Antibody Fv design against the SPOR domain-containing protein of Arthrobacter virus Liebe

The target sequence: MSRGRAYMKADDDLYRVVVSNPGGGSLILGPYASLGAARAQATRHGGYGYDVEVQVASPSWRPVPAPDPK

The starting design: VH: QVQLVQSGAEVRKPGASVTVSCKTSGYIITDYHMVWVRQAPGQGLEWMGVIKDKGGKTYFAQKFKGRVTLTRDTSTSTVFMELSSLRSDDTAIYYCARGEVIIITPDGAEYEGFWGQGTLVTVSS VL: DIVMTQSPLSLPVTPGEAASISCRSSQSVLYLDFMNMLDWYLQKPGQSPQLLIYLASNRHTGVPHRFSGSGSGTEFTLKISRVEAEDVGVYYCMQSLLYHTFGQGTKVEIK

Here is the predicted structure of the unmutated complex.
């Protein structure tokens, strides 16, 4: 039974919060299933000159080849 | 797989400038910050500065104010560090390091970080 | 700047001994009341620094469980439960809360 193509859900966007400190380090939080969830998390961050950004990814599902039979 | 390969050792006289290159592979250089750290012989690690992923904004430790320039060339995936007005106490190994990334998911935390092999710069009269 | 102070600066050990390295910051490196922006690096002779511990207590992938980090705020400790010959090198703490600053380093050597 094929499961990888006909039943793939529409590619829902995923969101993450990226927090960059001025020294060159980054924190990545997520993924989140909604922009609202990501924005809520983002409001906890900042201070110390940190940059806070919400990013989006639009995934495209594709099948992975089945393992070889033995 | 991520690699940072630095240019070879350099010798300079006081007052000159030096440029160290850091050629990257396995990622897009504008997606990550690049940090520069140095280590004088027998001494500890010293953070010098960073070129940020977006827009390439730069920040430097106060000690290097006005002497360090960080640039990058996206077509060759290379970051450059130029140190000017060299002094004998600038003799050190210079490292590029991709900005550390700490990933926090519901399943736990992960760390990503990569360092170049270092470039010895010797400043002698 | 946040000043990081390590002790001891030199730590001769016998293989199989426990070792403990202290790191103190001039101000708290606690972010959002729960995240200590403090990492531990090992620099083996002739090598680039390598991460051991991030966020005070998380072992990086592949780091042996004999390494553990603890502490919060301004005082941090790296412990090696049983030192092995491959553990020789210089250990650095680094704060990443506000820019990055390293401790002076602790040189661990056999005997």
């Amino acid at each position: 039974m094929s499961r990888g193509r006909a039943y793939m859900k529409a590619d829902d966007d995923l969101y993450r919060v990226v927090v960059s400190n001025p020294g060159g380090g980054s924190l990545i939080l997520g993924p989140y299933a909604s922009l609202g969830a990501a924005r809520a998390q983002a409001t906890r961050h900042g201070g110390y000159g940190y940059d806070v950004e919400v990013q989006v990814a639009s995934p495209s599902w594709r099948p992975v080849p089945a393992p070889d039979p033995k | 797989q991520v690699q940072l390969v630095q240019s070879g050792a350099e010798v300079r006289k006081p007052g000159a400038s030096v440029t160290v290159s850091c050629k990257t592979s396995g990622y897009i250089i504008t997606d990550y910050h690049m940090v520069w750290v140095r280590q004088a012989p027998g001494q500890g690690l010293e953070w010098m500065g960073v070129i940020k992923d977006k827009g390439g904004k730069t920040y430097f430790a106060q000690k290097f104010k006005g002497r360090v320039t960080l640039t990058r060339d996206t077509s060759t995936s290379t970051v450059f560090m130029e140190l000017s007005s060299l002094r004998s106490d600038d003799t050190a190994i210079y490292y590029c390091a991709r900005g550390e990334v700490i990933i926090i998911t519901p399943d736990g935390a992960e760390y990503e970080g990569f360092w170049g092999q270092g470039t010895l710069v010797t400043v002698s009269s | 700047d946040i000043v990081m102070t390590q002790s001891p600066l030199s730590l001769p050990v016998t293989p199989g001994e426990a070792a403990s390295i202290s790191c103190r910051s001039s101000q708290s490196v606690l972010y959002l009341d729960f995240m200590n922006m403090l990492d531990w690096y090992l620099q083996k002779p002739g090598q680039s620094p390598q991460l051991l511990i991030y966020l005070a207590s998380n072992r990086h992938t592949g780091v042996p469980h004999r390494f553990s980090g603890s502490g919060s705020g301004t005082e941090f400790t790296l412990k090696i439960s049983r030192v092995e010959a491959e553990d020789v090198g210089v250990y650095y703490c680094m704060q990443s809360l506000l820019y990055h600053t390293f401790g002076q380093g602790t040189k661990v050597e056999i005997k």

All structures and binding changes here are computed, not measured. HC and LC mark the binder's heavy and light chains, each numbered sequentially; residues without a chain label are the target's.

In the starting design, our first lead, CDR-H3 runs along the target's Ser26 to Gly30, hydrogen-bonding backbone to backbone. Both chains surround the turn at Pro22 to Gly24, while the light chain also covers Leu27, His45, Tyr48 and Tyr50. Each candidate is made from the current lead and replaces it only if predicted to bind better.

Candidate 1. HC Ile102 packs against Leu27, LC Leu97 against Tyr48, and LC Tyr99 against Pro22 and Gly23. Should we worry that HC I102L, LC L97F and LC Y99F might harm binding? Prediction: yes, binding worsens. All three keep their contacts, but the backbone of LC Ser96 loses its hydrogen bond to Tyr50. No single substitution can be blamed yet.

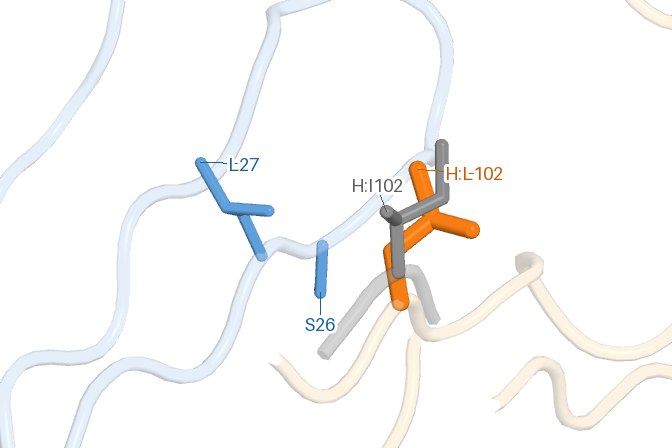
HC I102L beside target Ser26 and Leu27, with the old side chain gray, the new one orange and the target blue. Only one of the repeated predictions is pictured each time, with dashes for its possible hydrogen bonds; the text goes by what most predictions agree on, which may be fewer bonds.

Candidate 2. LC His100 rests against Gly23. Briefly, what does LC H100I do to binding? Prediction: it impairs it. Isoleucine still meets Gly23, but the LC Ser96 bond to Tyr50 goes. A branched, nonpolar side chain may suit the turn's exposed backbone poorly.

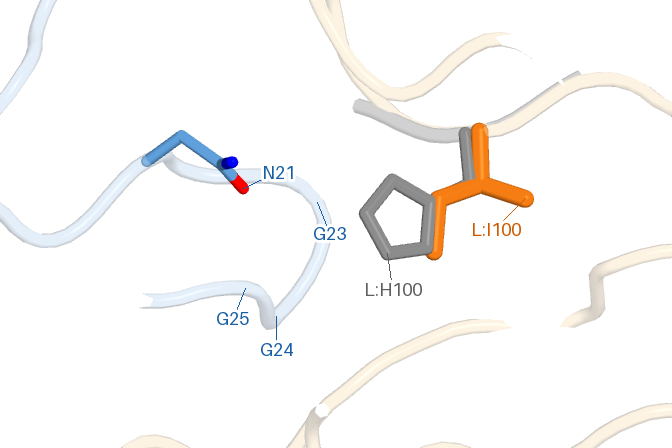
LC H100I with target Asn21 and Gly23 to Gly25.

Candidate 3. HC Tyr59 grazes Pro22, HC Ile102 meets Leu27, and LC Leu97 meets Tyr48. Could HC Y59R, HC I102T and LC L97M cost some grip? Prediction: no, the grip stays about the same. HC Arg59 packs against Pro22 and HC Lys52 gains a salt bridge to Asp51, perhaps offsetting lost light-chain contacts with Tyr48 and Tyr50.

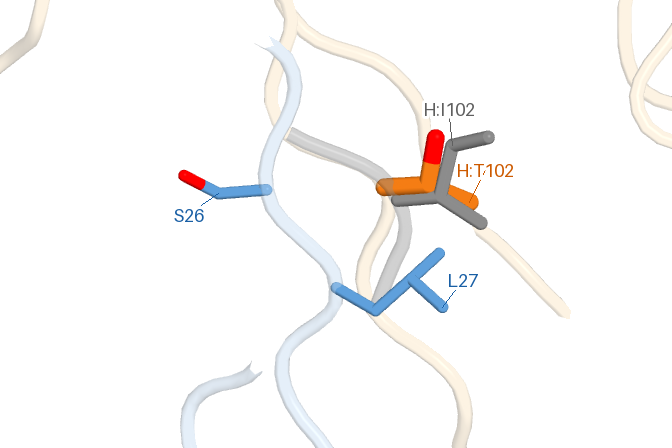
HC I102T with target Ser26 and Leu27.

Candidate 4. HC Ile104 covers Leu29, LC Phe34 skims Arg44, and LC Tyr99 lies against the turn. Would a variant with HC I104S, LC F34Y and LC Y99F lose grip? Prediction: yes, it loosens. The light-chain contacts persist, but HC Ser104 lacks isoleucine's backbone bond to Gly30, suggesting a less secure end to the pairing.

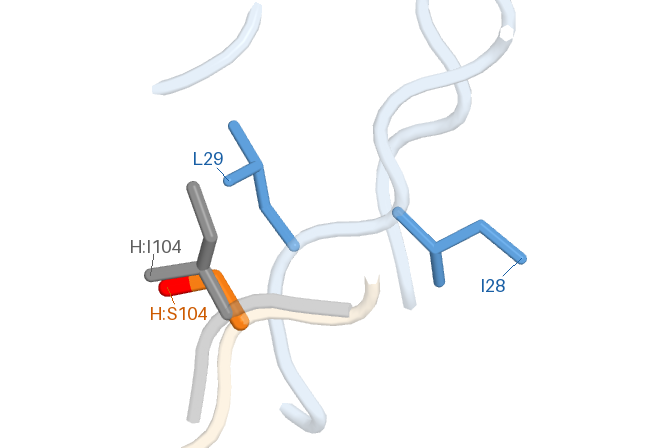
HC I104S with target Ile28 and Leu29.

Candidate 5. HC Gly99 brushes Gly24, the LC Ser96 backbone bonds to Asn21 and Tyr50, and LC Leu97 meets Tyr48. Are HC G99F, LC S96R and LC L97M an upgrade? Prediction: no, a large downgrade. HC Phe99 finds no lasting contact and LC Arg96 loses the Tyr50 bond. Despite new light-chain contacts at the turn, bulk in these small positions may disturb the loops.

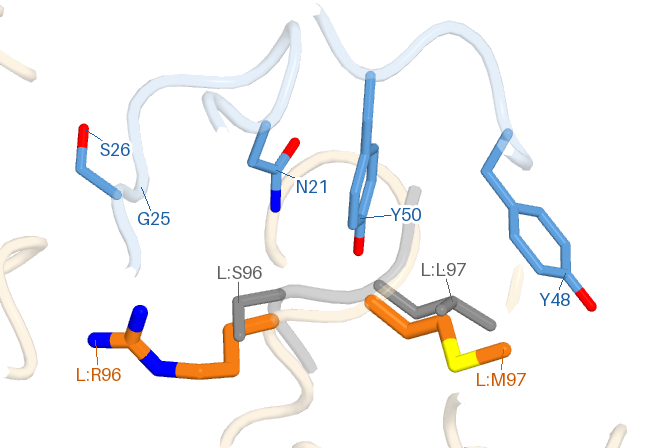
LC S96R and L97M with target Asn21, Tyr48 and Tyr50.

Candidate 6. HC Lys52 hydrogen-bonds to the Asn21 backbone, and LC His100 touches Gly23. Are HC K52F and LC H100N cause for worry? Prediction: no, binding seems little changed. HC Phe52 trades the bond for packing against Asn21 and Pro22, while LC Asn100 bonds to the Gly23 backbone. Gains and losses may balance.

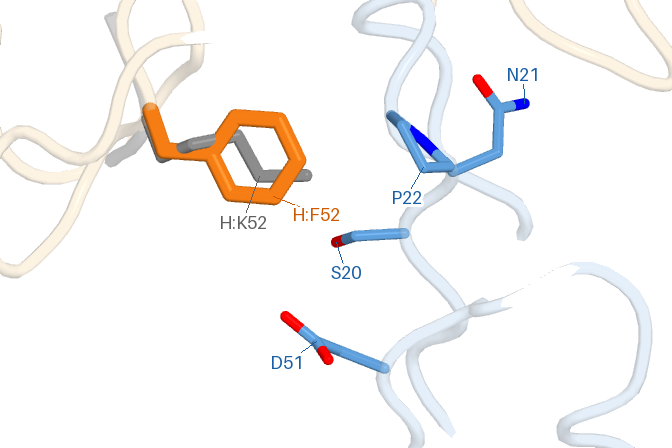
HC K52F with target Ser20 to Pro22 and Asp51.

Candidate 7. LC Leu30 has no regular target contact, LC Phe34 skims Arg44, and LC Leu97 meets Tyr48. In short, how do LC L30A, F34L and L97N affect binding? Prediction: they impair it severely. No reliable pose emerges. Removing hydrophobic bulk may both uncover Tyr48 and unsettle CDR-L1.

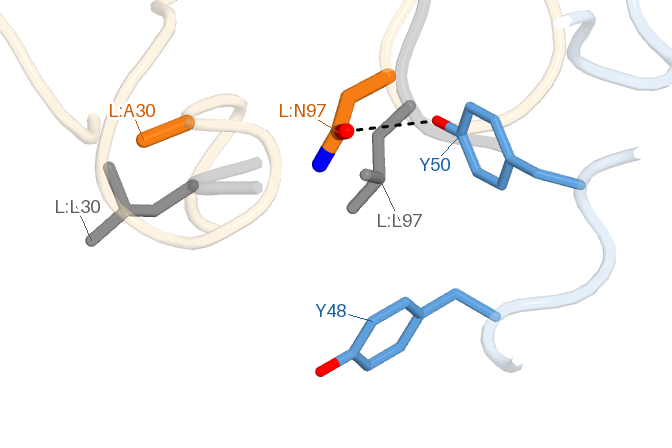
LC L97N and L30A with target Tyr48 and Tyr50.

Candidate 8. HC His33 hydrogen-bonds to Ser20 and Ser26, and the HC Ile104 backbone to Ile28 and Gly30. Could HC H33N and I104P weaken the hold? Prediction: yes, greatly. The placement becomes uncertain. Proline lacks the backbone NH used in strand pairing, and asparagine may not reach the serines; either could be responsible.

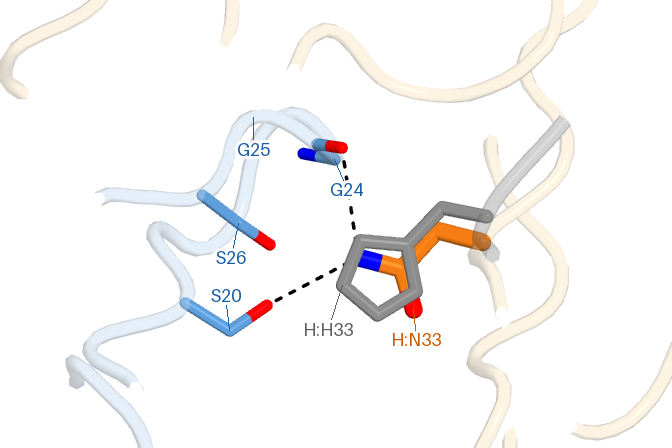
HC H33N with target Ser20 and Gly24 to Ser26.

Candidate 9. HC Ile102 pairs with Ser26 and Ile28 while touching Leu27. If HC I102L were made alone, would grip be lost? Prediction: yes, it loosens. Those contacts survive, though HC Val50 leaves Gly23. Isoleucine and the threonine of candidate 3 both branch at the beta carbon, which favors strands; leucine does not, a possible explanation.

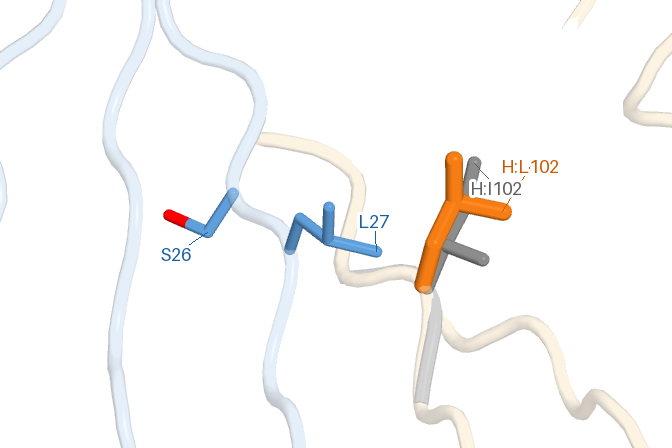
HC I102L with target Ser26 and Leu27.

Candidate 10. LC Tyr31 packs against Leu27, Tyr48 and Tyr50 and hydrogen-bonds to His45; LC His100 touches Gly23. Do LC Y31F and H100I improve on the current lead? Prediction: no, they are a steep downgrade. The complex cannot be modelled with confidence. LC H100I alone costs less, which suggests that the tyrosine hydroxyl matters.

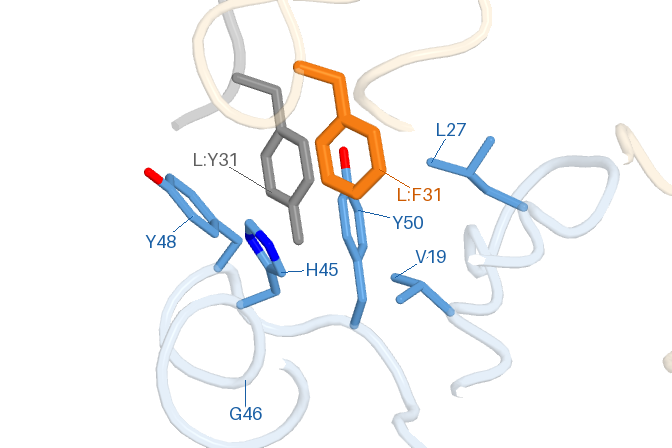
LC Y31F with target Leu27, His45, Tyr48 and Tyr50.

Candidate 11. HC Ile104 lies against Leu29. Should HC I104A worry us? Prediction: yes, binding worsens. Alanine keeps the backbone bonds but no longer reaches Leu29, so hydrophobic bulk probably contributes here too.

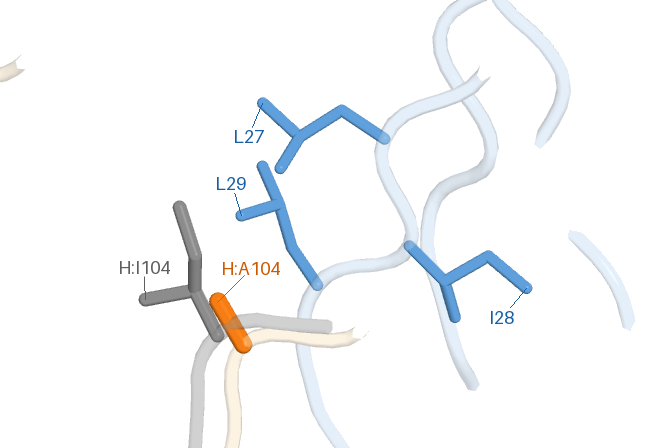
HC I104A with target Leu27 to Leu29.

Candidate 12. HC Glu100 touches Gly25 and pairs with Ser26; LC Leu98 only grazes Pro22 and Tyr48. Briefly, what do HC E100H and LC L98Y do to binding? Prediction: they improve it, and this becomes the current lead. HC His100 keeps glutamate's contacts. LC Tyr98 packs against Pro22 and Tyr48 and gains a backbone bond to Gly23, while LC His100 reaches Asn21 and Gly24. Fuller coverage of the turn may help, though neither substitution is tested alone.

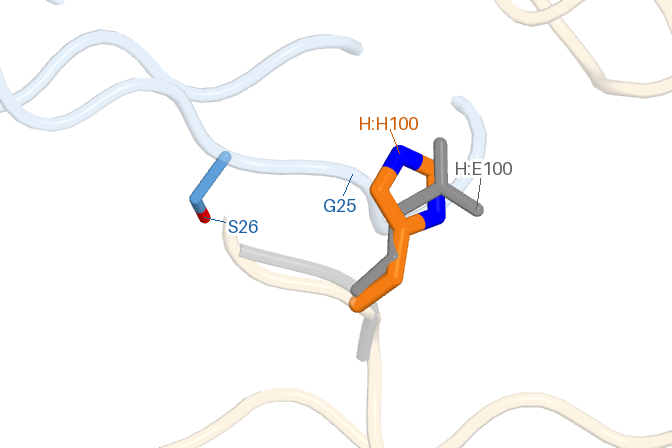
HC E100H with target Gly25 and Ser26.

Candidate 13. HC Tyr59 brushes Pro22, and LC Leu97 meets Tyr48. Could HC Y59R and LC L97F cost some grip? Prediction: no, it stays much as before. HC Arg59 packs against Pro22 and LC Phe97 keeps leucine's contacts, so both sites appear to allow some variety.

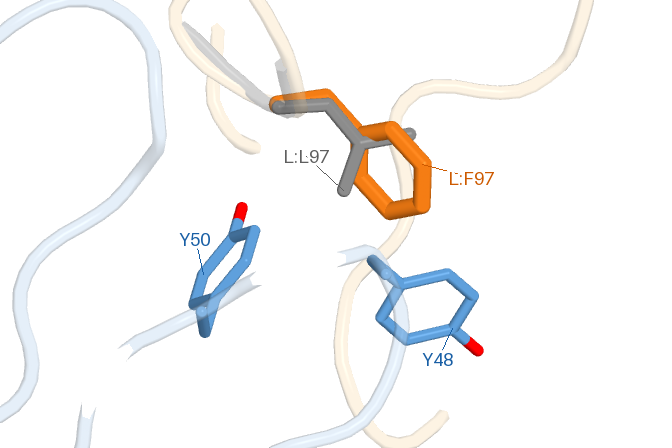
LC L97F with target Tyr48 and Tyr50.

Candidate 14. HC Lys52 bonds to the Asn21 backbone. Would a variant with just HC K52F lose grip? Prediction: no, it holds about equally well. The ring packs against Ser20 and Pro22, and contacts with Gly24 and Leu27 appear elsewhere. LC Tyr98 lets go of Pro22 and Gly23, perhaps cancelling the gain.

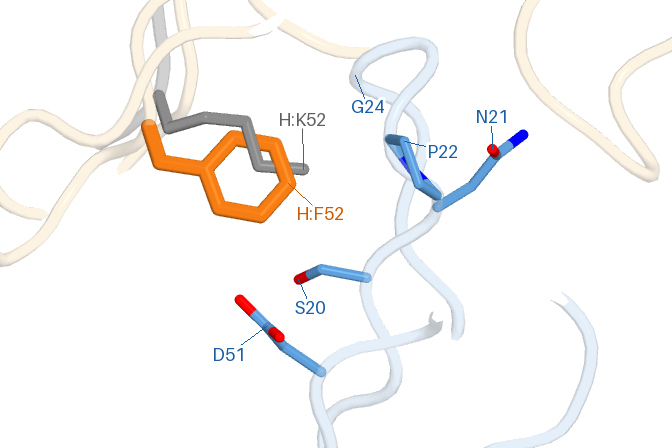
HC K52F with target Ser20 to Pro22, Gly24 and Asp51.

Candidate 15. HC Ile103 packs against Ile28. Is HC I103Y an upgrade? Prediction: yes, and it joins the current lead. Tyrosine has the same partner, so the contacts do not explain the gain; its broad ring may simply cover Ile28 better.

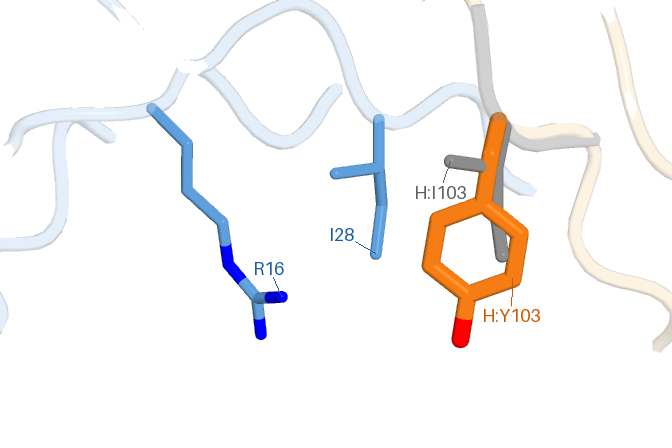
HC I103Y with target Arg16 and Ile28.

Candidate 16. HC Thr105 skims Gly30, LC Tyr31 bonds to His45 and packs against Leu27 and Tyr50, and LC His100 holds the turn. Might HC T105Y, LC Y31L and LC H100N wreck binding? Prediction: yes, it worsens sharply. No dependable pose remains. Losing the ring and hydroxyl of LC Tyr31 is a plausible cause, consistent with candidate 10 but not isolated.

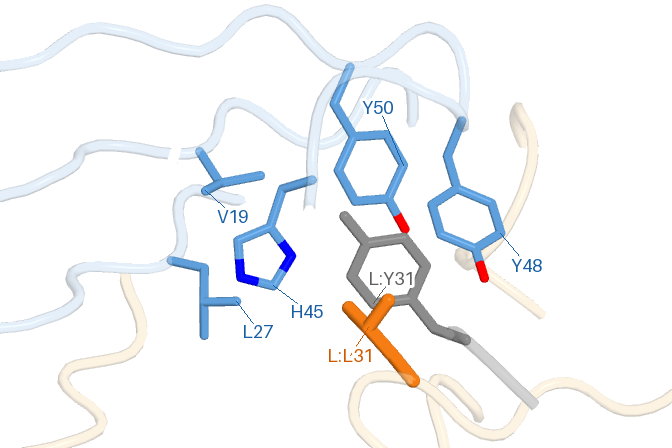
LC Y31L with target Leu27, His45, Tyr48 and Tyr50.

Candidate 17. HC Lys52 bonds to Asn21, HC Tyr59 grazes Pro22, and HC Val101 meets Ile28. In brief, how do HC K52F, Y59I and V101I affect binding? Prediction: they improve it, and all three are kept. HC Phe52 and HC Ile59 pack against Pro22, which LC Tyr98 releases along with Gly23; HC Ile101 stays on Ile28. Added nonpolar packing probably helps. HC K52F alone made little difference earlier, but the credit cannot be divided.

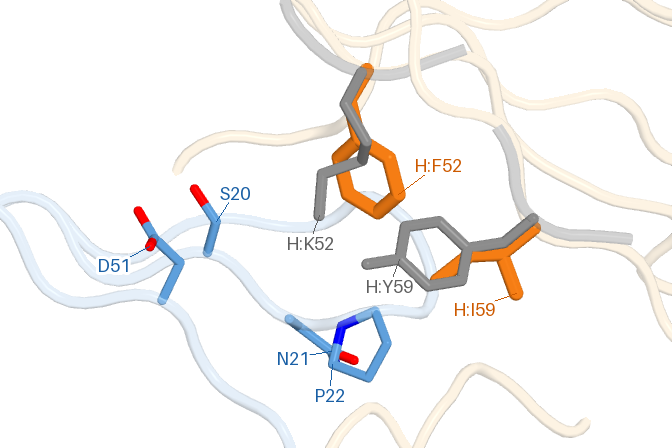
HC K52F and Y59I with target Ser20 to Pro22 and Asp51.

Candidate 17 is the best design, with a confidently modelled interface and predicted binding far better than at the start. It carries HC K52F, Y59I, E100H, V101I and I103Y, plus LC L98Y.

The final design: VH: QVQLVQSGAEVRKPGASVTVSCKTSGYIITDYHMVWVRQAPGQGLEWMGVIFDKGGKTIFAQKFKGRVTLTRDTSTSTVFMELSSLRSDDTAIYYCARGHIIYITPDGAEYEGFWGQGTLVTVSS VL: DIVMTQSPLSLPVTPGEAASISCRSSQSVLYLDFMNMLDWYLQKPGQSPQLLIYLASNRHTGVPHRFSGSGSGTEFTLKISRVEAEDVGVYYCMQSLYYHTFGQGTKVEIK

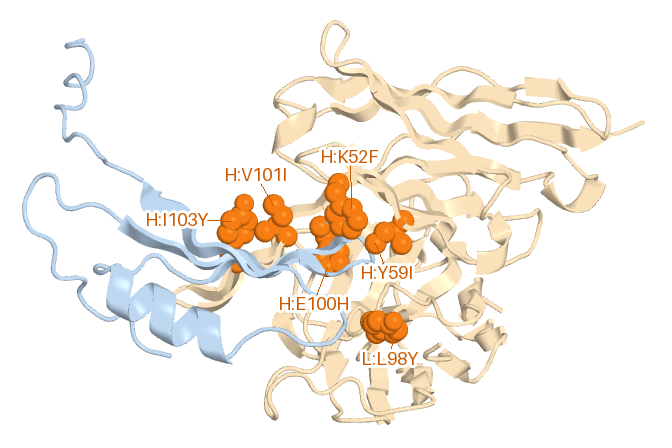
The whole final complex, target pale blue and binder pale orange, with side chains that differ from the start as orange spheres.

For this target, the predictions favor a CDR-H3 that pairs with Ser26 to Gly30, with a beta-branched side chain at HC 102, tyrosine at HC 103 and hydrophobic bulk at HC 104. They favor keeping LC Tyr31 beside Leu27 and His45, and a sizeable nonpolar residue at LC 97 against Tyr48. Around the turn, the preferred combination has nonpolar HC 52 and 59 on Pro22, histidine at HC 33 and 100, a polar LC 100 and an aromatic LC 98, though much of this rests on grouped substitutions.

The predictions disfavor leucine at HC 102, small residues at HC 104 and isoleucine at LC 100. Less certainly, they warn against proline in the paired strand, replacing LC Tyr31, and bulky side chains at HC 99 or LC 96.